# Side-chain replacements in a minibinder against a PUM-HD protein

The target was a PUM-HD domain-containing protein from Protostomia.

Target sequence: MYGCRVIQKALECITQDQQKDIVRELDGHVLKCVKDQNGNHVVQKCIECVDPMALQFIINAFQGQVFTLSTHPYGCRVIQRILEHCTGDQTSQCLRSYTNIPNSCYRDQYGNYVIQHVLEHGKPEDKSKIVGVVRGGVLKLSQHKFASNVVEKWV

Starting binder sequence: AIKKLLQEVKEELEFEKFEYRLTERILKVLSRNNGGDAVKKLTQILEQALKRMKRLILRLEDEIEQMQKEAEEKA

Structure prediction before any mutation:
């Protein structure tokens, strides 16, 4: 994606109503942008700056993709921005597929950070599922390079 | 082989057209703002980006046409 930094700067310089008008163009292209070396930063900037109500199409585009994106080098960061900036309803919709997180996600170089963000920003139900996994595997997870970060965050 | 490559180029073209439309919409918004030097500089950079994207779009369209012709000739 050309002009990635300039697009991000332009989003900072305009009003929220103007931002809403512009971000409609992302619809239909969200997942490709998120996986793009440059485009993921535009999506992250939108999540940080644009009214969350105007970003529902991003949440919808993530349906069924959350585990794949959690282990993606760029997708994991976009999910973290969603957890930090979007509404409770939007984060709940995004996390609905997280009820059965594969153990491989805890051990992933990117996925462990998403799990840590759920521990910090998630609803009690989502946190409880992760705590249950951590409690059941404290010793094993603590010995792993990346999963130990999740154990450390929990305590 | 050629069908997979053709599909990849078509997807690249659609993404470039999306980036063009996004940049064009941003320019439209910026042109309505009576901004200072920063807005003028952003506008100039984005106008140059549109020119580059247009050239790439035209090249991708030509590549698709050529690949379709080659696939037809080999069929």
């Amino acid at each position: 994606m050309y002009g990635c930094r300039v697009i991000q700067k332009a989003l900072e310089c305009i009003t929220q109503d103007q931002q809403k008008d512009i971000v409609r163009e992302l619809d239909g292209h969200v997942l490709k942008c998120v996986k793009d070396q440059n485009g993921n930063h535009v999506v992250q900037k939108c999540i940080e700056c644009v009214d969350p109500m105007a970003l529902q199409f991003i949440i919808n585009a993530f349906q069924g993709q959350v585990f794949t994106l959690s282990t993606h080098p760029y997708g994991c960061r976009v999910i973290q921005r969603i957890l930090e900036h979007c509404t409770g309803d939007q984060t709940s919709q995004c996390l609905r597929s997280y009820t059965n997180i594969p153990n491989s996600c805890y051990r992933d170089q990117y996925g462990n950070y998403v799990i840590q963000h759920v521990l910090e920003h998630g609803k009690p139900e989502d946190k409880s599922k992760i705590v249950g996994v951590v409690r059941g595997g404290v010793l094993k997870l603590s010995q792993h390079k990346f999963a130990s970060n999740v154990v450390e965050k929990w305590v | 082989a050629i069908k997979k490559l053709l599909q990849e180029v078509k997807e690249e073209l659609e993404f470039e057209k999306f980036e063009y439309r996004l940049t064009e919409r941003i320019l439209k918004v910026l042109s309505r703002n009576n901004g200072g030097d920063a807005v003028k500089k952003l506008t100039q950079i984005l106008e140059q980006a549109l020119k580059r994207m247009k050239r790439l779009i035209l090249r991708l369209e030509d590549e698709i046409e050529q690949m379709q012709k080659e696939a037809e000739e080999k069929a």

All structures and binding effects here were computed, and would need experiments to confirm them.

1. The first variant combined E16→Q and R21→G in helix 1 of the starting binder, which had no reliable placement and so no defined contacts. Against the target, it was predicted to perform about on par with the start, which remained the baseline. Q16 only grazed target Y2, and G21 target E25, suggesting that neither offered much grip.

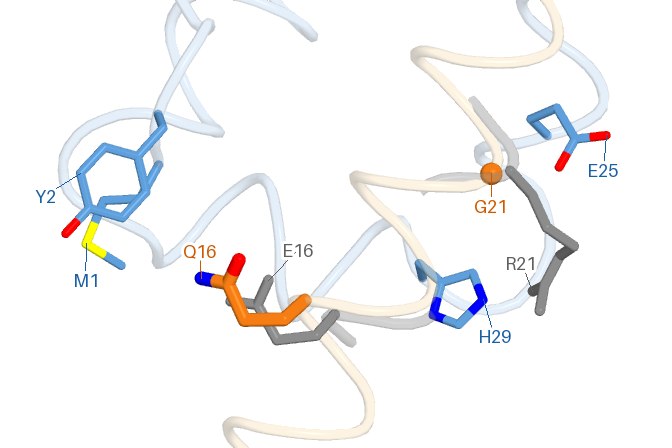
R21→G and E16→Q are shown with target M1, Y2, E25 and H29, with old side chains in gray, new ones in orange and target residues in blue. Here and below, any dashes link polar atoms that lie close in one sampled model; only those that persist from model to model count as bonds in the text.

2. I45→E put a charge in helix 2, where the isoleucine likewise had no defined contacts. According to the prediction, this variant bound better, and it became the baseline. E45 lay against target V6. Removing an exposed hydrophobic group may have favored one docking arrangement, though this contact alone did not explain the gain.

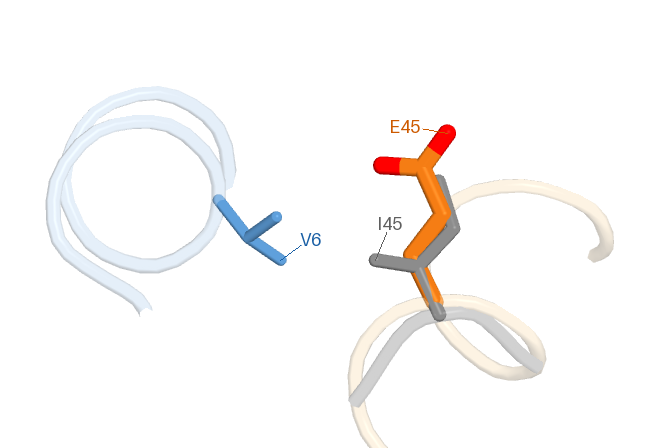
I45→E is shown with target V6.

3. F18→R and I26→L altered helix 1, where F18 had rested against target M1, E25, L26, H29 and C33, and I26 against target I7 and I22. The modelled complex was far less stable, and both replacements were dropped. The binder no longer docked reliably. A charge in the ring's partly hydrophobic site was one plausible cause, and the changed shape at position 26 another.

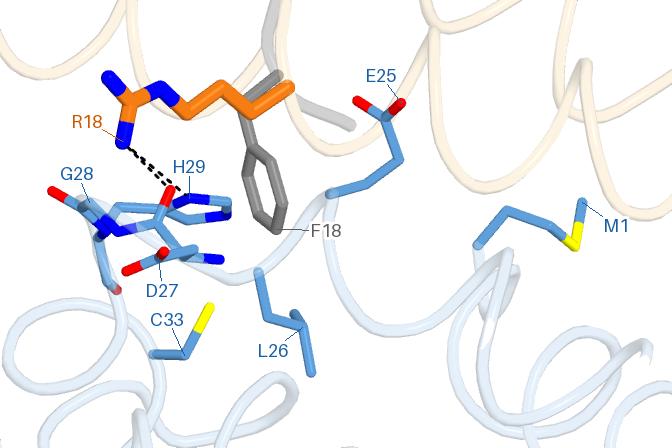
F18→R is shown with target M1, E25, L26, H29 and C33.

4. F18→S alone exchanged the same ring, with the same neighbors, for a small hydroxyl-bearing side chain. It yielded a looser predicted binder and was discarded. Placement was again uncertain, and serine was probably a poor substitute for nonpolar surface near target L26 and C33.

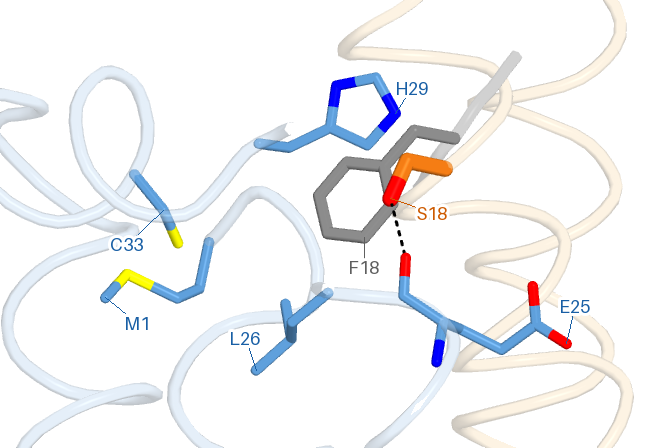
F18→S is shown with target M1, E25, L26, H29 and C33.

5. R21→I replaced an arginine that had formed a salt bridge with target E25, and L46→Q a helix 2 leucine that had touched target V6. The predicted outcome was a large loss of affinity, so the baseline stood. No dependable binding geometry emerged. Losing the charge pair or bringing an amide beside valine could each have contributed.

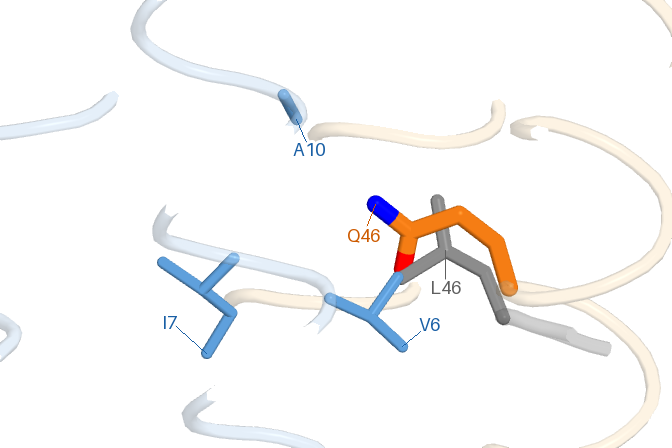
L46→Q is shown with target V6, I7 and A10.

6. T23→V came with L46→A. In helix 1, T23 had only brushed target I7, while L46 had contacted target V6. This variant was predicted to outperform the baseline and replaced it. V23 packed against target I7, whereas A46 scarcely reached target V6 and E45 left it. Binder L22, R25 and I26 gained contacts with target I22, D21 and A10, respectively. Exchanging a hydroxyl for a methyl probably suited I7, and the smaller alanine may have let helix 1 settle closer.

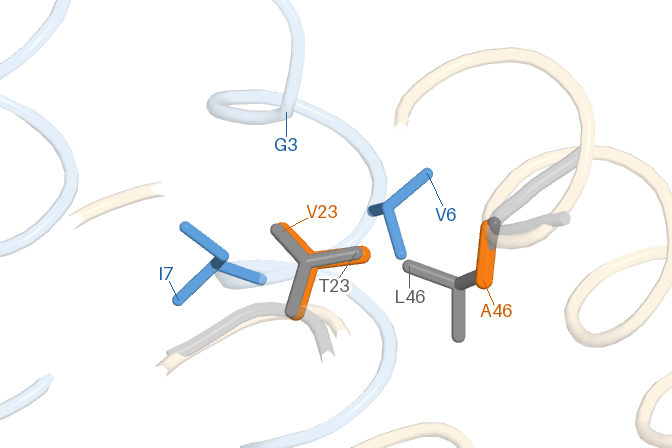
T23→V and L46→A are shown with target G3, V6 and I7.

7. E16→W and F18→N replaced a glutamate that had skimmed target Y2 and the ring lying against target M1, E25, L26, H29 and C33. According to the prediction, the variant bound far worse, and it was rejected. It could not be placed with confidence. A polar residue at position 18 was again a suspect, although the bulky tryptophan could also have interfered.

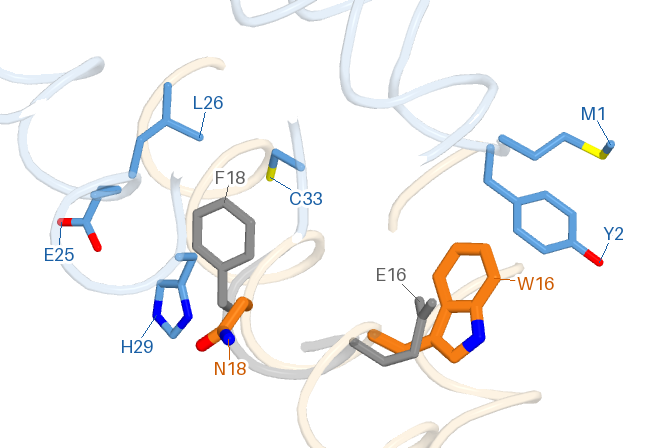
F18→N and E16→W are shown with target M1, Y2, E25, L26, H29 and C33.

8. E19→L and V29→I both lay in helix 1. E19 had contacted target M1 and Y2 and hydrogen-bonded to the backbone of Y2 and G3, while V29 had touched target I14, Q18 and I22. The modelled complex was more stable, and both were kept. L19 met target C4, I29 retained valine's partners, and V23 reached target G3. Added hydrophobic burial apparently outweighed the lost polar bonds, including those from E11 to target K32 and R25 to target D21.

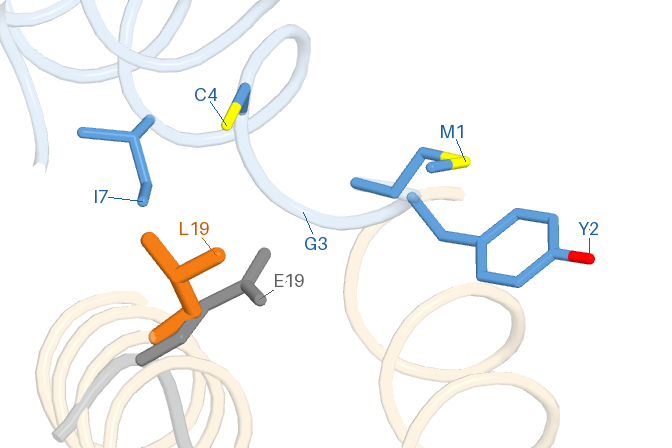
E19→L is shown with target M1, Y2, G3, C4 and I7.

9. F18→N, I29→N and M53→I came together. F18 had touched target E25, L26, H29 and C33; I29, target I14, Q18 and I22; and M53 in helix 2, target Y2 and G3. They yielded a far looser predicted binder and were dropped. Reliable docking was lost, plausibly because polar amides had replaced hydrophobic side chains at separate points along helix 1.

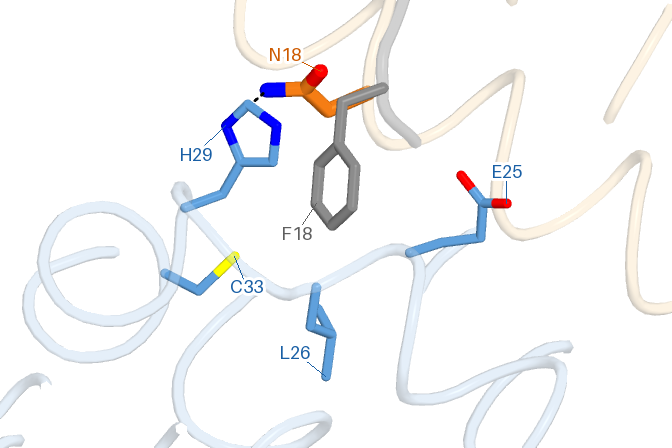
F18→N is shown with target E25, L26, H29 and C33.

10. E45→N and A49→R changed helix 2, where E45 had by then formed a salt bridge with target K9, and A49 had lightly touched target Y2, G3 and V6. The prediction was a large loss of affinity, leaving the baseline unchanged. N45 contacted target V6, R49 target Y2 and V6, and L56 target Y2. This packing apparently could not offset losing the charge pair, fitting in a long arginine, or both.

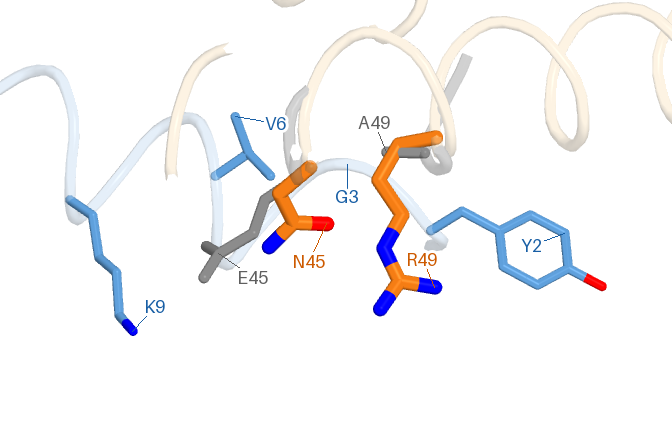
A49→R and E45→N are shown with target Y2, G3, V6 and K9.

11. I26→L, L42→V and A49→F were all hydrophobic exchanges. I26 had touched target I7, A10 and I22; L42 in helix 2, target V6, K9 and A10; and A49, faintly, target Y2, G3 and V6. The variant performed far worse in the prediction and was set aside. L26 kept its partners, V42 lost target V6, and F49 met target M1 and G3. Binder R52 and M53 lost packing against target Y2, and V23 against target G3, suggesting that the ring crowded this region.

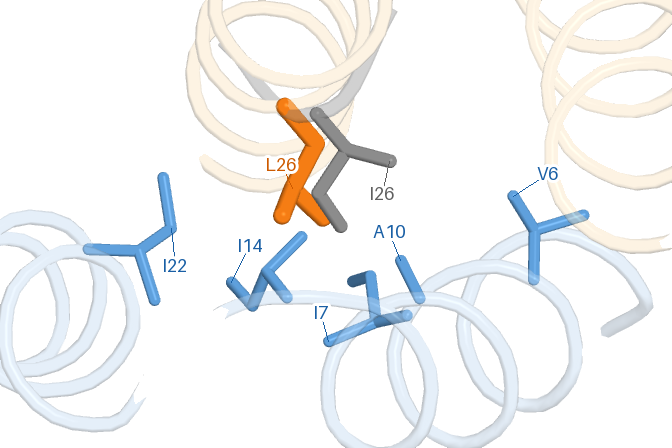
I26→L is shown with target V6, I7, A10, I14 and I22.

12. F15→V, F18→A and L56→K followed. In helix 1, F15 had contacted target K32, C33 and D36, and F18 target E25, L26, H29 and C33; L56 in helix 2 had no consistent partner. The variant was predicted to bind better and became the baseline. V15 kept its partners, A18 touched only target H29, and K56 grazed target N38. Binder E14 gained packing and a hydrogen bond with target H29, and E11 met target K32, although L19, I29 and M53 lost some packing. Smaller side chains may have let the glutamates approach. Evidently, position 18 did not need a ring in this setting.

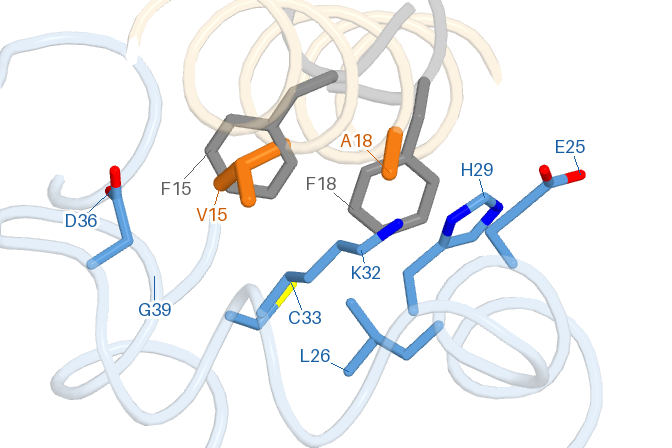
F15→V and F18→A are shown with target E25, L26, H29, K32, C33 and D36.

13. L22→K and M53→D introduced charges where L22, in helix 1, had nestled among target I7, I22, E25 and L26, and M53 had touched target G3. The modelled complex was far less stable, and neither was kept. K22 retained its neighbors and hydrogen-bonded to the target backbone at I22, as D53 did at Y2 and G3, but R21 lost its salt bridge with target E25. Stripping water from the new charges probably cost more than these bonds repaid.

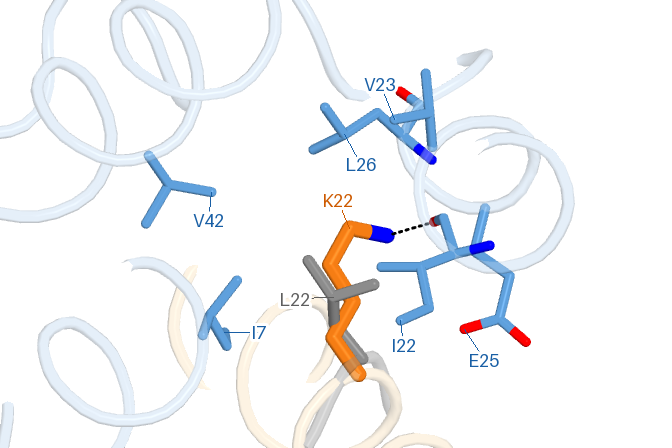
L22→K is shown with target I7, I22, E25 and L26.

14. E11→D, A18→V and R52→M replaced residues that had touched target K32, H29 and Y2, respectively, the last through a hydrogen bond as well. They yielded a binder of roughly equivalent predicted affinity, so the baseline stayed. D11 formed a salt bridge with target K32, and V18 added target L26. M52 kept only the packing against target Y2, and R21 lost its hydrogen bond to target H29. Gains and losses may have cancelled.

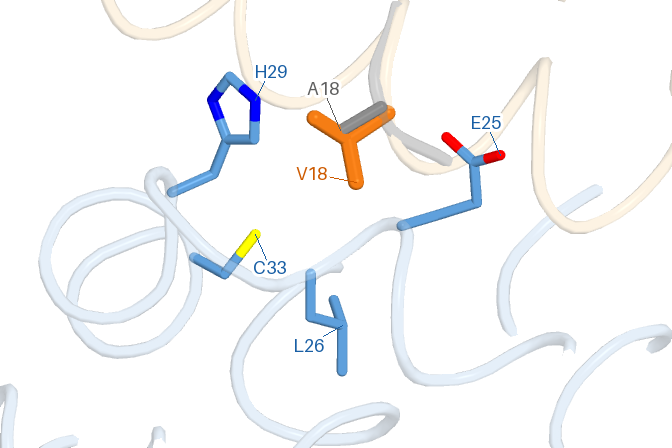
A18→V is shown with target E25, L26, H29 and C33.

15. E11→K, E12→R and L22→V altered helix 1. E11 had touched target K32, E12 had brushed target D36, and L22 had contacted target I7, I22, E25 and L26. Predicted affinity was essentially unchanged, and the baseline was retained. The new residues kept the same neighbors, suggesting that positions 11 and 12 tolerated either charge and that valine preserved the hydrophobic contact.

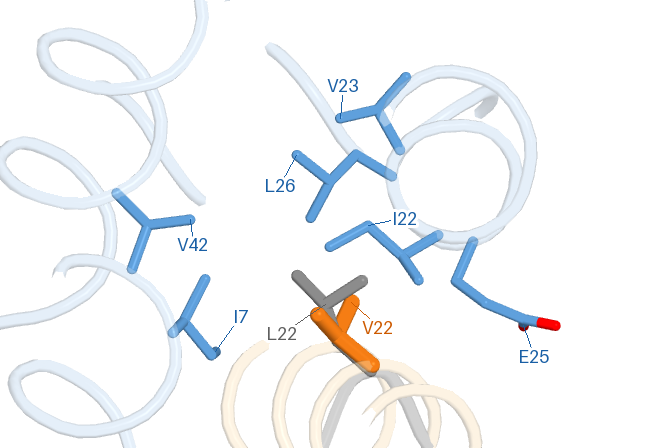
L22→V is shown with target I7, I22, E25 and L26.

16. A18→G removed a methyl that had touched target H29, and R52→K replaced the helix 2 arginine bonded to target Y2. The variant was predicted to perform worse and was not adopted. K52 preserved both packing and hydrogen bonding, but G18 made no lasting contact, and packing was lost between R21 and target E25 and between I29 and target I14. Glycine's flexibility may have loosened helix 1.

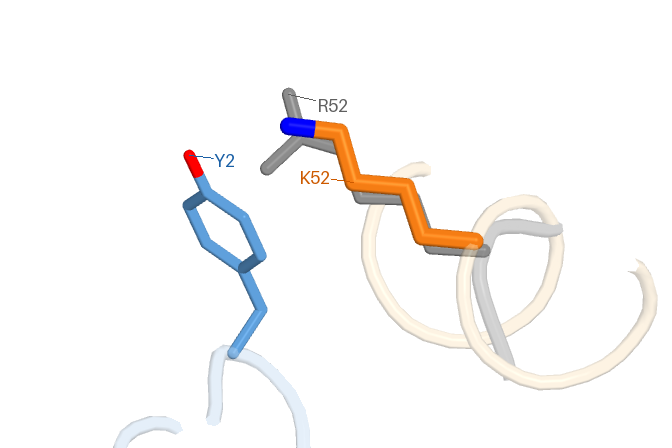
R52→K is shown with target Y2.

17. L19→I, L22→I and R25→T were combined. L19 had touched target I7 and V42, and L22 target I7, I22, E25 and L26, while R25 had formed salt bridges with target D21 and E25. According to the prediction, the variant bound worse, and it was dropped. Binder I22 kept its partners, but I19 lost target I7, T25 merely touched target D21, and V23 and M53 left target G3. The missing salt bridges were a likely cause, perhaps with the helical cost of β-branched residues.

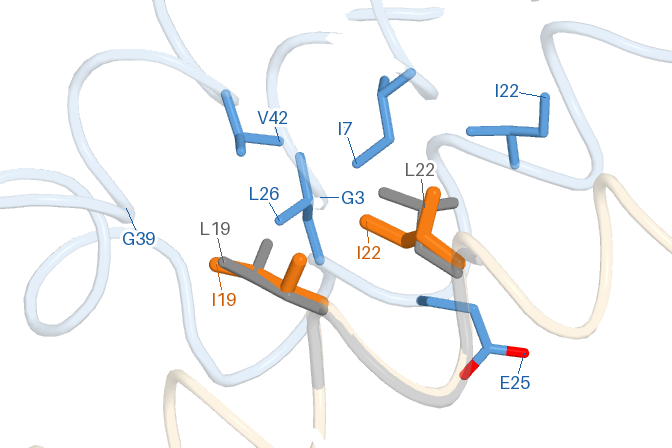
L22→I and L19→I are shown with target G3, I7, I22, E25, L26 and V42.

The best design was variant 12, carrying F15→V, F18→A, E19→L, T23→V, V29→I, I45→E, L46→A and L56→K. It had a confidently modelled interface and was predicted to bind far better than the start.

Final binder sequence: AIKKLLQEVKEELEVEKALYRLVERILKILSRNNGGDAVKKLTQEAEQALKRMKRKILRLEDEIEQMQKEAEEKA

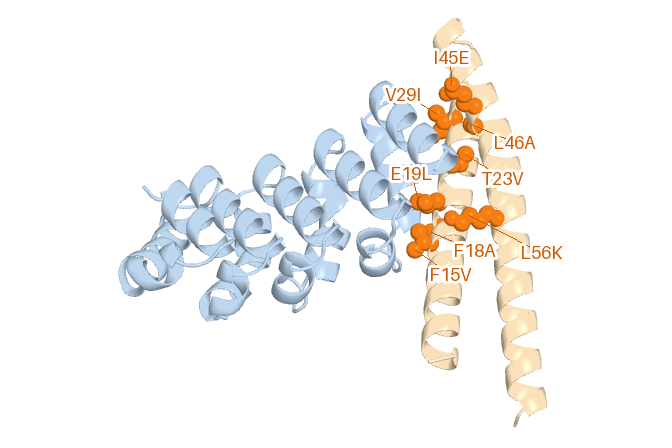
The final complex is shown with the target in pale blue, the binder in pale orange and side chains that differ from the start as orange spheres.

The predictions favored an aliphatic face on helix 1, with binder L19, L22, V23, I26 and I29 covering the target surface around I7, A10, I14, I22 and L26. Small nonpolar residues at binder positions 15 and 18 suited the region around target H29 and C33. Complementary charges bordered this face: binder E14 paired with target K32, R21 with target E25, and R25 with target D21 and E25. On helix 2, the favored design set L42 against target V6 and A10, E45 against target K9, and R52 and M53 against target Y2 and G3, with alanines at 46 and 49.

The predictions disfavored polar residues or glycine at binder position 18, charges at 22 and 53, bulk at 49, and giving up the salt bridges at 21, 25 and 45 by replacing those residues. Apart from serine at 18, these warnings came from combined replacements, so each remained an inference.